The target was a class I SAM-dependent methyltransferase, possibly a single domain of the full protein, with the sequence: MSQSQKNSAAPNEKLSFLESLARDVALVLKSLGGSAHQNVVIDCVAAMKRNRGEPVAPDLRNAVVEAFERYSQWFTRPFGEGSMRWALIAEPG

Its site consisted of a helical surface bordered by strands and loops. The binder was a nanobody (VHH), numbered here sequentially along the chain, that started from the sequence: EVQLVESGGGLVQPGRSLTLSCAASGFTLSDDFLGWYRQAPGKQRELVAAILGTRLFYIDSVRGRFTISRDNAKNSIYLQMNSLRPEDTALYYCARVDIDTDDQEELYYWGQGTQVTVSS

The two are predicted to dock like this:
């Protein structure tokens, strides 16, 4: 059973959520061989979250794309801007 | 034209097994993302198991009970479902996602679904 942290600052709450999501995205990419189309990643992450009893927000697609872009130390677009494919270049610690 | 046809659903008692089949036509099974999804009454369709090349994905509640496989000679994928539970009751869909396109729109190809009902 996880407990909420009541005294977290609002900006830190968003960053913590996004980092947690990016870690799930990285796990999915690793399980899929290191790269995948972002819609495949979104489907896998949504399935993981629902299976864990976590809510899946309607904006999950946008959140996953933001995670990919914010965590450029872990993710890259191997085919350049405009491509919907992403690759894992480093594992989260 | 691309078609996916599911079969093998049915009504079974808890603890029993079923094998779902998905026959593909209009394309050759390849390294595309191929998945089994399910939709229970009143719920959204969700991914259950998938294969991408030699890589496998399962949700945790089916890991160890369900096995996805591909038979390229029969241009088919399968879902072996063991130790079935009432919560596995759903309409099961086979799907293909074209991962070789950089199209701005995702291209899913869906079958019509096969019903699995697990009830005592």
């Amino acid at each position: 059973m996880s407990q909420s942290q009541k005294n977290s600052a609002a900006p830190n709450e968003k960053l913590s959520f996004l980092e947690s999501l990016a870690r799930d995205v990285a796990l999915v990419l690793k399980s899929l061989g290191g790269s995948a189309h972002q819609n495949v990643v979104i489907d896998c992450v949504a399935a993981m979250k629902r299976n864990r009893g976590e809510p899946v927000a309607p904006d999950l697609r946008n959140a996953v794309v933001e995670a990919f872009e914010r965590y450029s130390q872990w993710f890259t677009r191997p085919f350049g801007e405009g491509s919907m494919r992403w690759a894992l270049i480093a594992e989260p610690g | 034209e691309v078609q996916l046809v599911e079969s093998g659903g049915g009504l079974v008692q808890p603890g029993r097994s079923l094998t779902l089949s998905c026959a593909a036509s209009g394309f050759t099974l390849s390294d595309d993302f191929l998945g089994w999804y399910r939709q229970a009454p009143g719920k959204q369709r969700e991914l259950v198991a998938a294969i991408l090349g030699t890589r496998l994905f399962y949700i945790d509640s089916v890991r160890g009970r369900f096995t996805i496989s591909r038979d390229n000679a029969k241009n088919s994928i399968y879902l072996q479902m063991n130790s079935l539970r009432p919560e596995d009751t759903a309409l099961y869909y086979c799907a293909r996602v074209d991962i070789d396109t950089d199209d701005q729109e995702e291209l899913y190809y869906w079958g019509q679904g096969t019903q699995v009902t697990v009830s005592s």

In the starting model, nanobody Phe33, Leu47, Leu52, Arg55, Phe57, Ile59 and Val97 lay against a surface that included target Leu32, Val40, Cys44, Ala47 and Met48. Hydrogen bonds reached target Asp43, Arg50, Asn51 and Arg85. All binding outcomes and structures came from prediction, not measurement. Each variant was compared with the reference, the best design up to that point.

The CDR3 swap Asp102Trp left computed binding about unchanged, and the starting design remained the reference. Aspartate had rested on target Ser83, whereas the indole also reached Phe79 and Gly82, and neighboring binder residues gained backbone hydrogen bonds to target His37 and Met84. The contacts did not explain why this broader footprint brought no benefit.

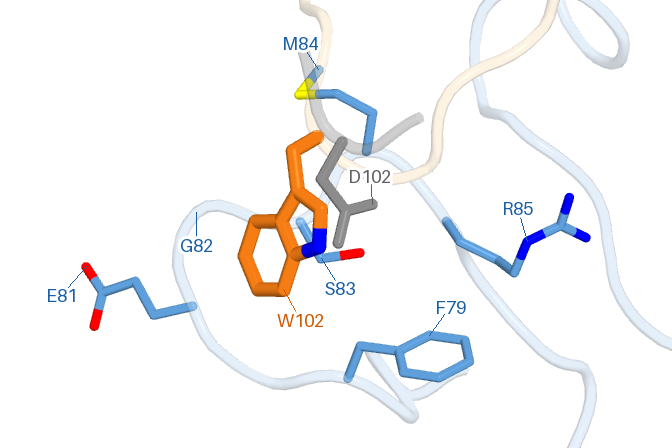
Asp102Trp is shown near target Phe79, Gly82 and Ser83, with the old side chain gray, the new one orange and target residues blue. Each close-up shows one of several predicted models, with close polar atoms joined by dashes; the text goes by what most predictions agree on, which may be fewer bonds.

Arg55Asp, in CDR2, was predicted to weaken binding. Arginine had lain along target Leu32 and Gly33 without a salt bridge, suggesting that its long side chain served as a packing surface that aspartate could not supply. The variant could not be placed reliably.

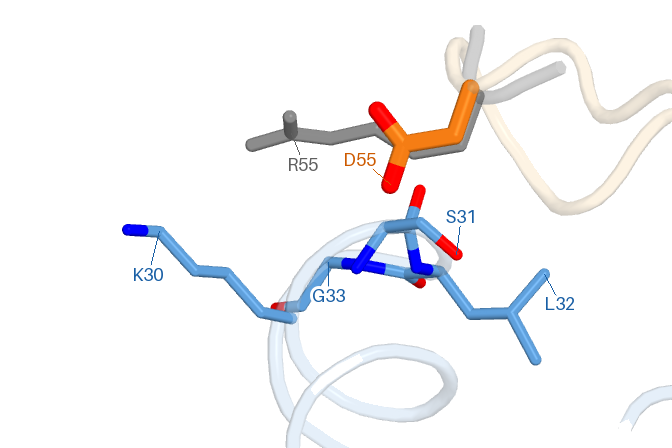
Arg55Asp is overlaid on the reference pose, beside target Leu32 and Gly33.

With Phe57Met and Asp103Thr together, computed binding went down sharply, and the pose became uncertain. Phe57 in CDR2 had covered target Cys44, Ala47 and Met48, while Asp103 in CDR3 had no stable partner. Losing the ring from this nonpolar patch was the likelier cause, although neither swap was tested alone.

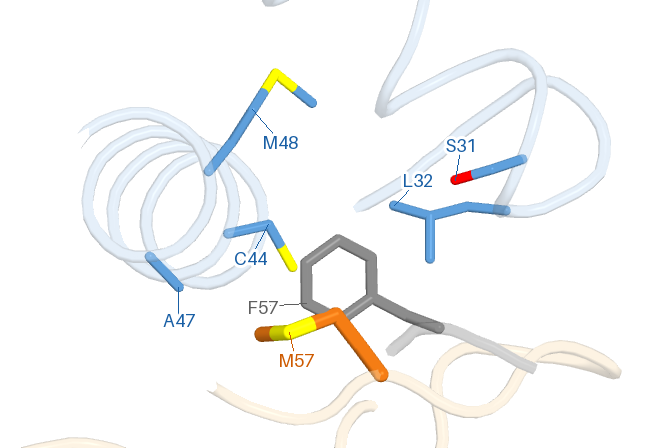
Phe57Met is shown with target Cys44, Ala47 and Met48.

Phe57Tyr with Tyr108Trp was predicted to impair binding severely. No dependable complex emerged. The first swap added a hydroxyl to a ring facing nonpolar target residues, and the second removed the CDR3 phenol that had hydrogen-bonded to target Asp43. Either could have been responsible.

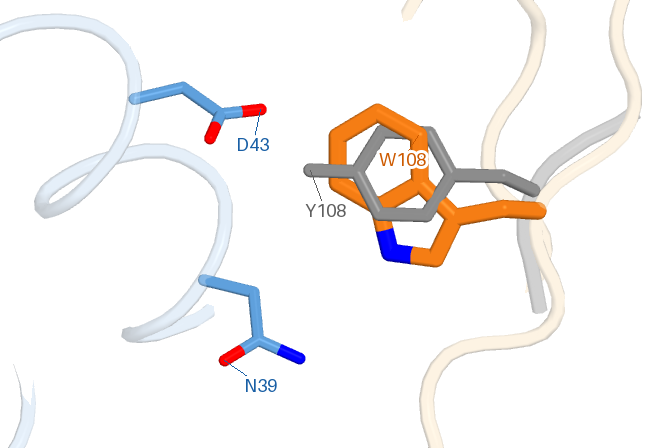
Tyr108Trp is overlaid on the reference pose, near target Asn39 and Asp43.

The CDR2 swap Leu52Phe lowered computed binding. Leucine had made an aliphatic contact with target Leu32. A larger, rigid ring may have fitted that space poorly, but the model was too uncertain to show where it went.

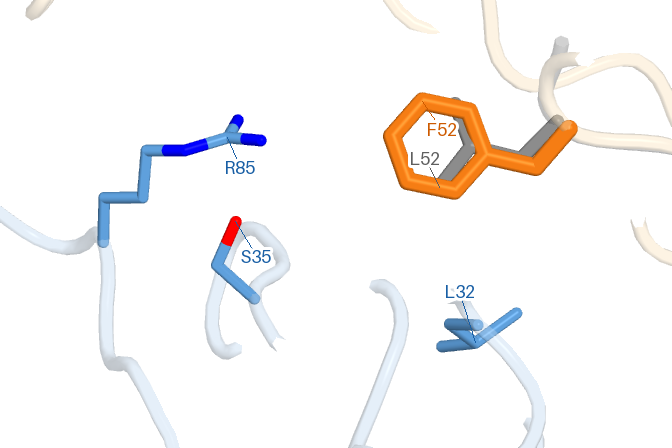
Leu52Phe is shown with target Leu32, Ser35 and Arg85.

Arg55Val was predicted to impair binding, and its placement was unresolved. Valine is nonpolar but short, so together with the aspartate result this suggested that contact with target Leu32 and Gly33 required reach. A role for arginine's positive charge also remained possible.

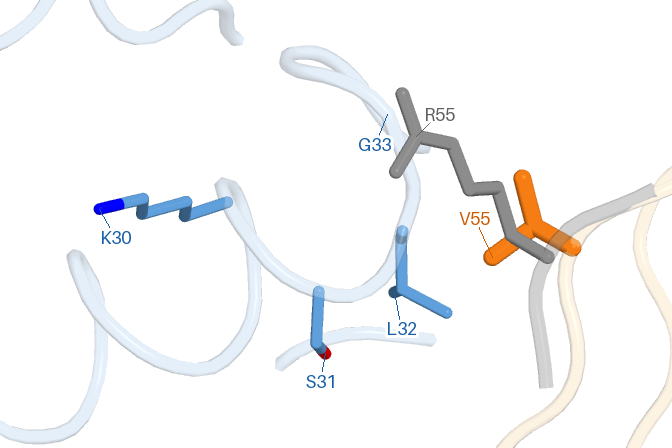
Arg55Val is superimposed on the reference pose, beside target Leu32 and Gly33.

For Ile59His, in CDR2, computed binding fell steeply. Isoleucine had nestled against target Ala47 and Asn51, and a flat, more polar imidazole was probably a poor substitute for its branched hydrocarbon. No trustworthy contacts could be assigned to the histidine.

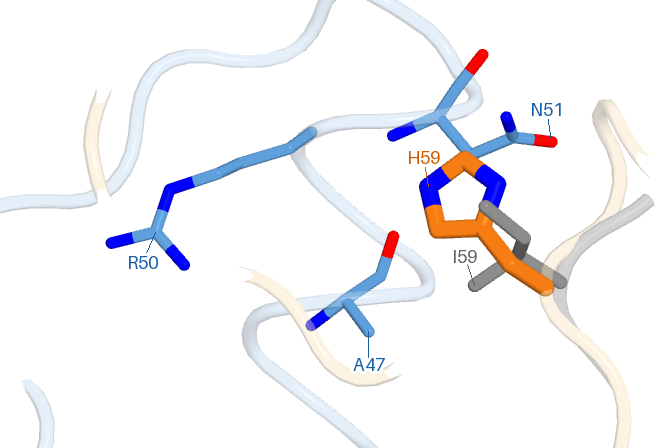
Ile59His is overlaid on the reference pose, near target Ala47, Arg50 and Asn51.

Combining Arg55Glu and Phe57Tyr was predicted to weaken binding greatly. The pair reversed the charge beside target Leu32 and added polarity over Cys44, Ala47 and Met48, leaving no reliable pose. Both variants carrying Tyr57 fared badly, which cast suspicion on the hydroxyl without isolating it.

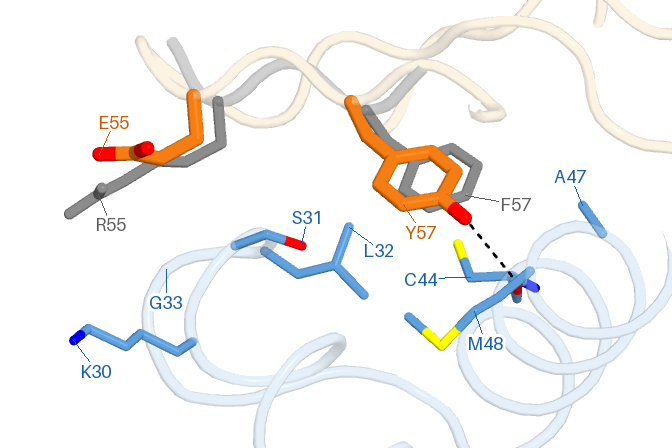
Arg55Glu and Phe57Tyr are shown with target Leu32, Gly33, Cys44, Ala47 and Met48.

Phe33Leu with Thr101Glu sent computed binding far down. Phe33 in CDR1 had sat on target Val40 and Cys44, whereas Thr101 in CDR3 only grazed His37. Reduced nonpolar coverage was a plausible cause, but with the geometry unresolved, the added charge could not be excluded.

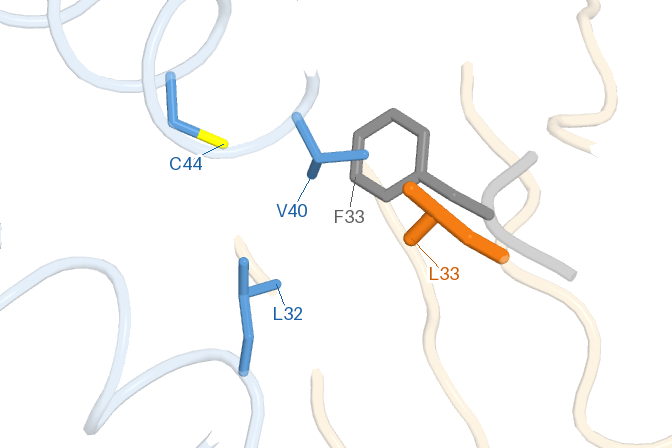
Phe33Leu is shown with target Leu32, Val40 and Cys44.

On its own, Phe57Thr was predicted to impair binding severely, and it gave no credible complex. Small, polar threonine presumably could not span target Cys44, Ala47 and Met48 as the phenyl ring had. This single swap directly supported the importance of binder position 57.

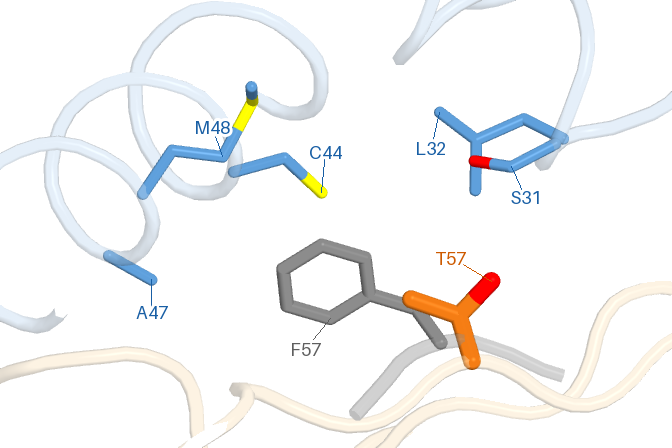
Phe57Thr is shown facing target Cys44, Ala47 and Met48.

Ile59Asn with Ile99Ala produced a large drop in computed binding and an undetermined pose. Ile59 had contacted target Ala47 and Asn51, while Ile99 in CDR3 had made a backbone hydrogen bond to target Arg85. Alanine could in principle keep that bond, so lost packing at position 59 was the simpler, though unproven, explanation.

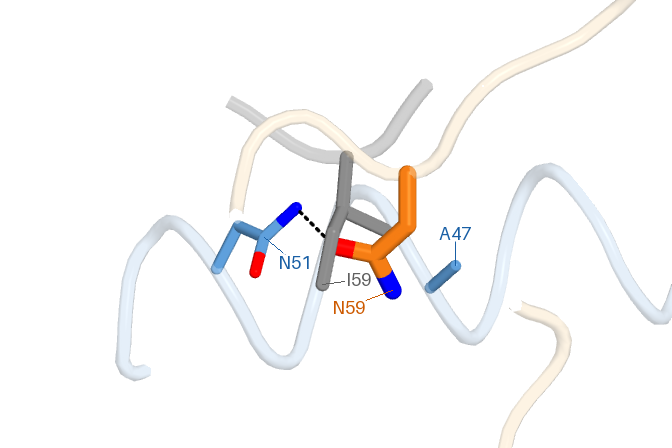
Ile59Asn is shown with target Ala47 and Asn51.

The CDR3 pair Gln104Leu and Glu106Pro was predicted to strengthen binding greatly, and this variant replaced the starting design as the reference. Glu106 had lacked a steady contact, but proline settled against target His37 and Asn39. Position 104 stayed peripheral, with glutamine brushing target Met84 and leucine brushing both His37 and Met84. Proline may have helped by adding packing and restricting the loop's backbone, although this comparison could not separate the swaps.

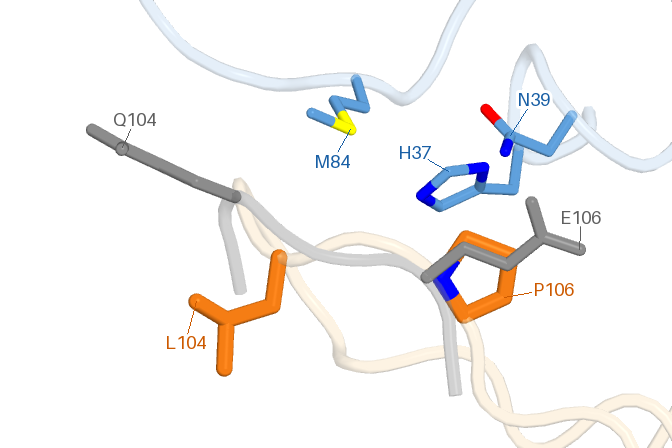
Gln104Leu and Glu106Pro are shown with target His37, Asn39 and Met84.

When Phe33Tyr and Asp100Ala were added to this reference, computed binding went down sharply. Tyrosine kept the contact with target Val40 but lost that with Cys44, and binder position 100 had no lasting contact before or after. The hydroxyl may have shifted the ring on the nonpolar surface, though an effect of alanine on CDR3 shape was also possible.

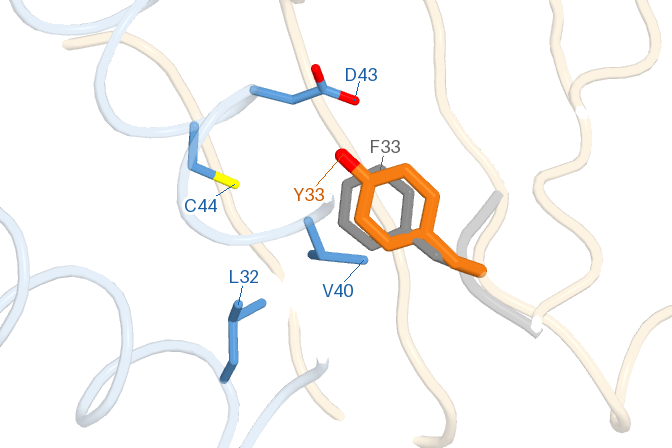
Phe33Tyr is shown with target Val40, Asp43 and Cys44.

Thr101Asp, in CDR3, was predicted to improve binding and was carried into the reference. Neither residue touched the target steadily, but binder Glu105 gained packing against target Met84. Direct contacts therefore did not explain the gain, which might have reflected a loop adjustment or longer-range attraction to target Arg85.

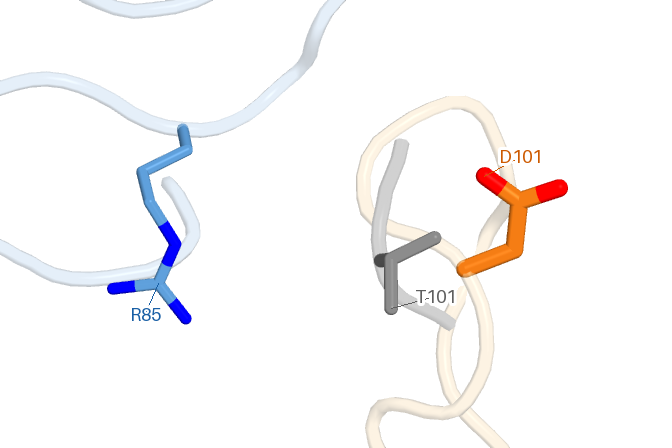
Thr101Asp is shown with target Arg85.

Leu104Ser made little difference to computed binding and was not retained. Both residues formed a backbone hydrogen bond to target His37, an interaction that apparently did not need a large nonpolar side chain.

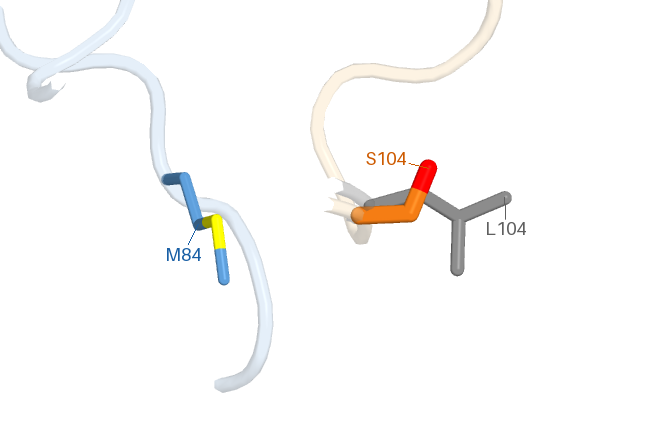
Leu104Ser is shown beside target Met84.

Leu104Gln, which restored the starting residue, also left predicted binding about level, so the reference kept leucine. The backbone bond to target His37 persisted. This tolerance suggested that Pro106 had supplied most of the earlier gain from the paired swaps.

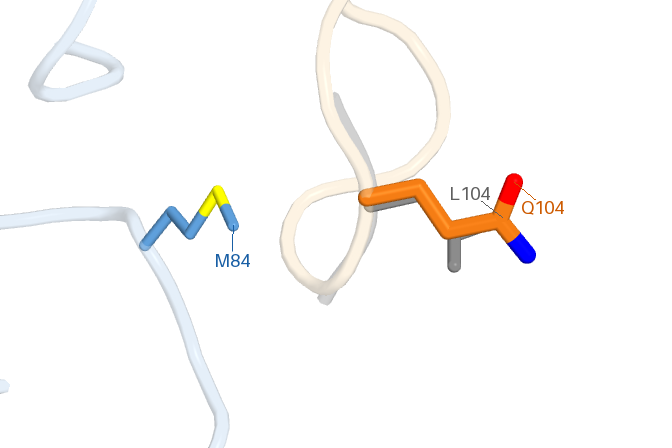
Leu104Gln is shown beside target Met84.

The CDR3 swap Asp103Gln was predicted to weaken binding greatly. Aspartate had only skimmed target Gly82, Ser83 and Met84, and glutamine lay just as loosely by His37, Asn39 and Met84. However, binder Asp102 lost its backbone hydrogen bond with target Met84, along with its packing and salt bridge with Arg85. New backbone bonds, from binder Asp101 to target Met84 and from binder Leu104 to target Asn39, evidently did not compensate. Asp103 thus appeared to hold the loop in register.

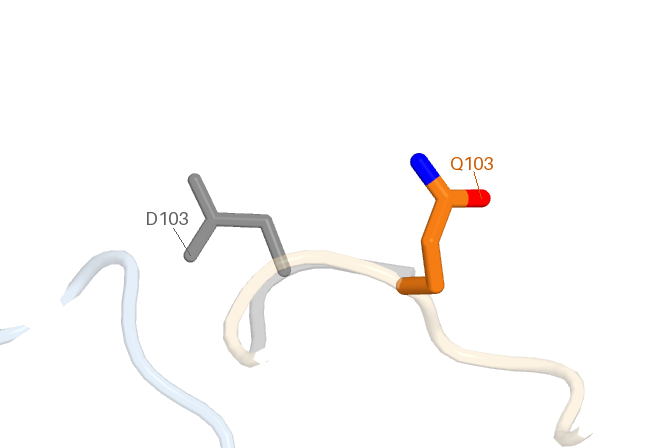
Asp103Gln is shown with the earlier binder laid onto the new pose and no target residue close enough to draw.

With Asp102Glu and Glu105Asp, computed binding went down. Glu102 kept the backbone bond to target Met84 and the salt bridge to Arg85 but no longer packed against that arginine. Asp105 kept the salt bridge to target Arg61 but lost the hydrogen bond to Asn39 and the contact with Met84. Because both charges were preserved, side-chain length probably mattered at one or both positions.

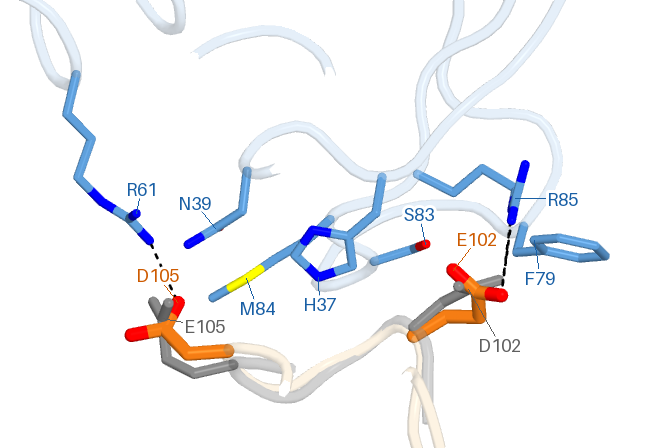
Asp102Glu and Glu105Asp are shown with target Asn39, Arg61, Met84 and Arg85.

The best design overall carried Thr101Asp, Gln104Leu and Glu106Pro. It had a confidently modelled interface and was predicted to bind far better than the starting design. Its sequence was: EVQLVESGGGLVQPGRSLTLSCAASGFTLSDDFLGWYRQAPGKQRELVAAILGTRLFYIDSVRGRFTISRDNAKNSIYLQMNSLRPEDTALYYCARVDIDDDDLEPLYYWGQGTQVTVSS

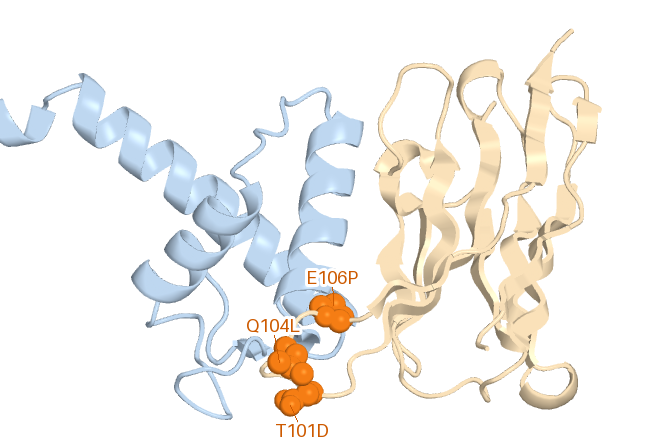
The final complex is shown with the target pale blue, the binder pale orange and side chains that differ from the start as orange spheres.

Taken together, the predictions favored nonpolar coverage of the target's helical surface: binder Phe33 on Val40 and Cys44, Phe57 across Cys44, Ala47 and Met48, Ile59 against Ala47 and Asn51, and Leu52 and the long Arg55 at Leu32. Hydrogen bonds from binder Tyr37 and Tyr108 to target Asp43, and from binder Asp60 and Ser61 to target Asn51, accompanied this core but were not tested individually. In CDR3, the favored arrangement placed Pro106 against target His37 and Asn39, paired Asp102 and Glu105 with target Arg85 and Arg61, respectively, and included aspartates at 101 and 103 despite their scant direct contact. Binder position 104 accepted leucine, serine or glutamine. The predictions argued against smaller or more polar residues at 57, polar ones at 59, an aromatic ring at 52, short ones at 55 and glutamine at 103. On the less certain evidence of paired swaps, they also disfavored replacing Phe33 or exchanging the lengths of the acidic side chains at 102 and 105.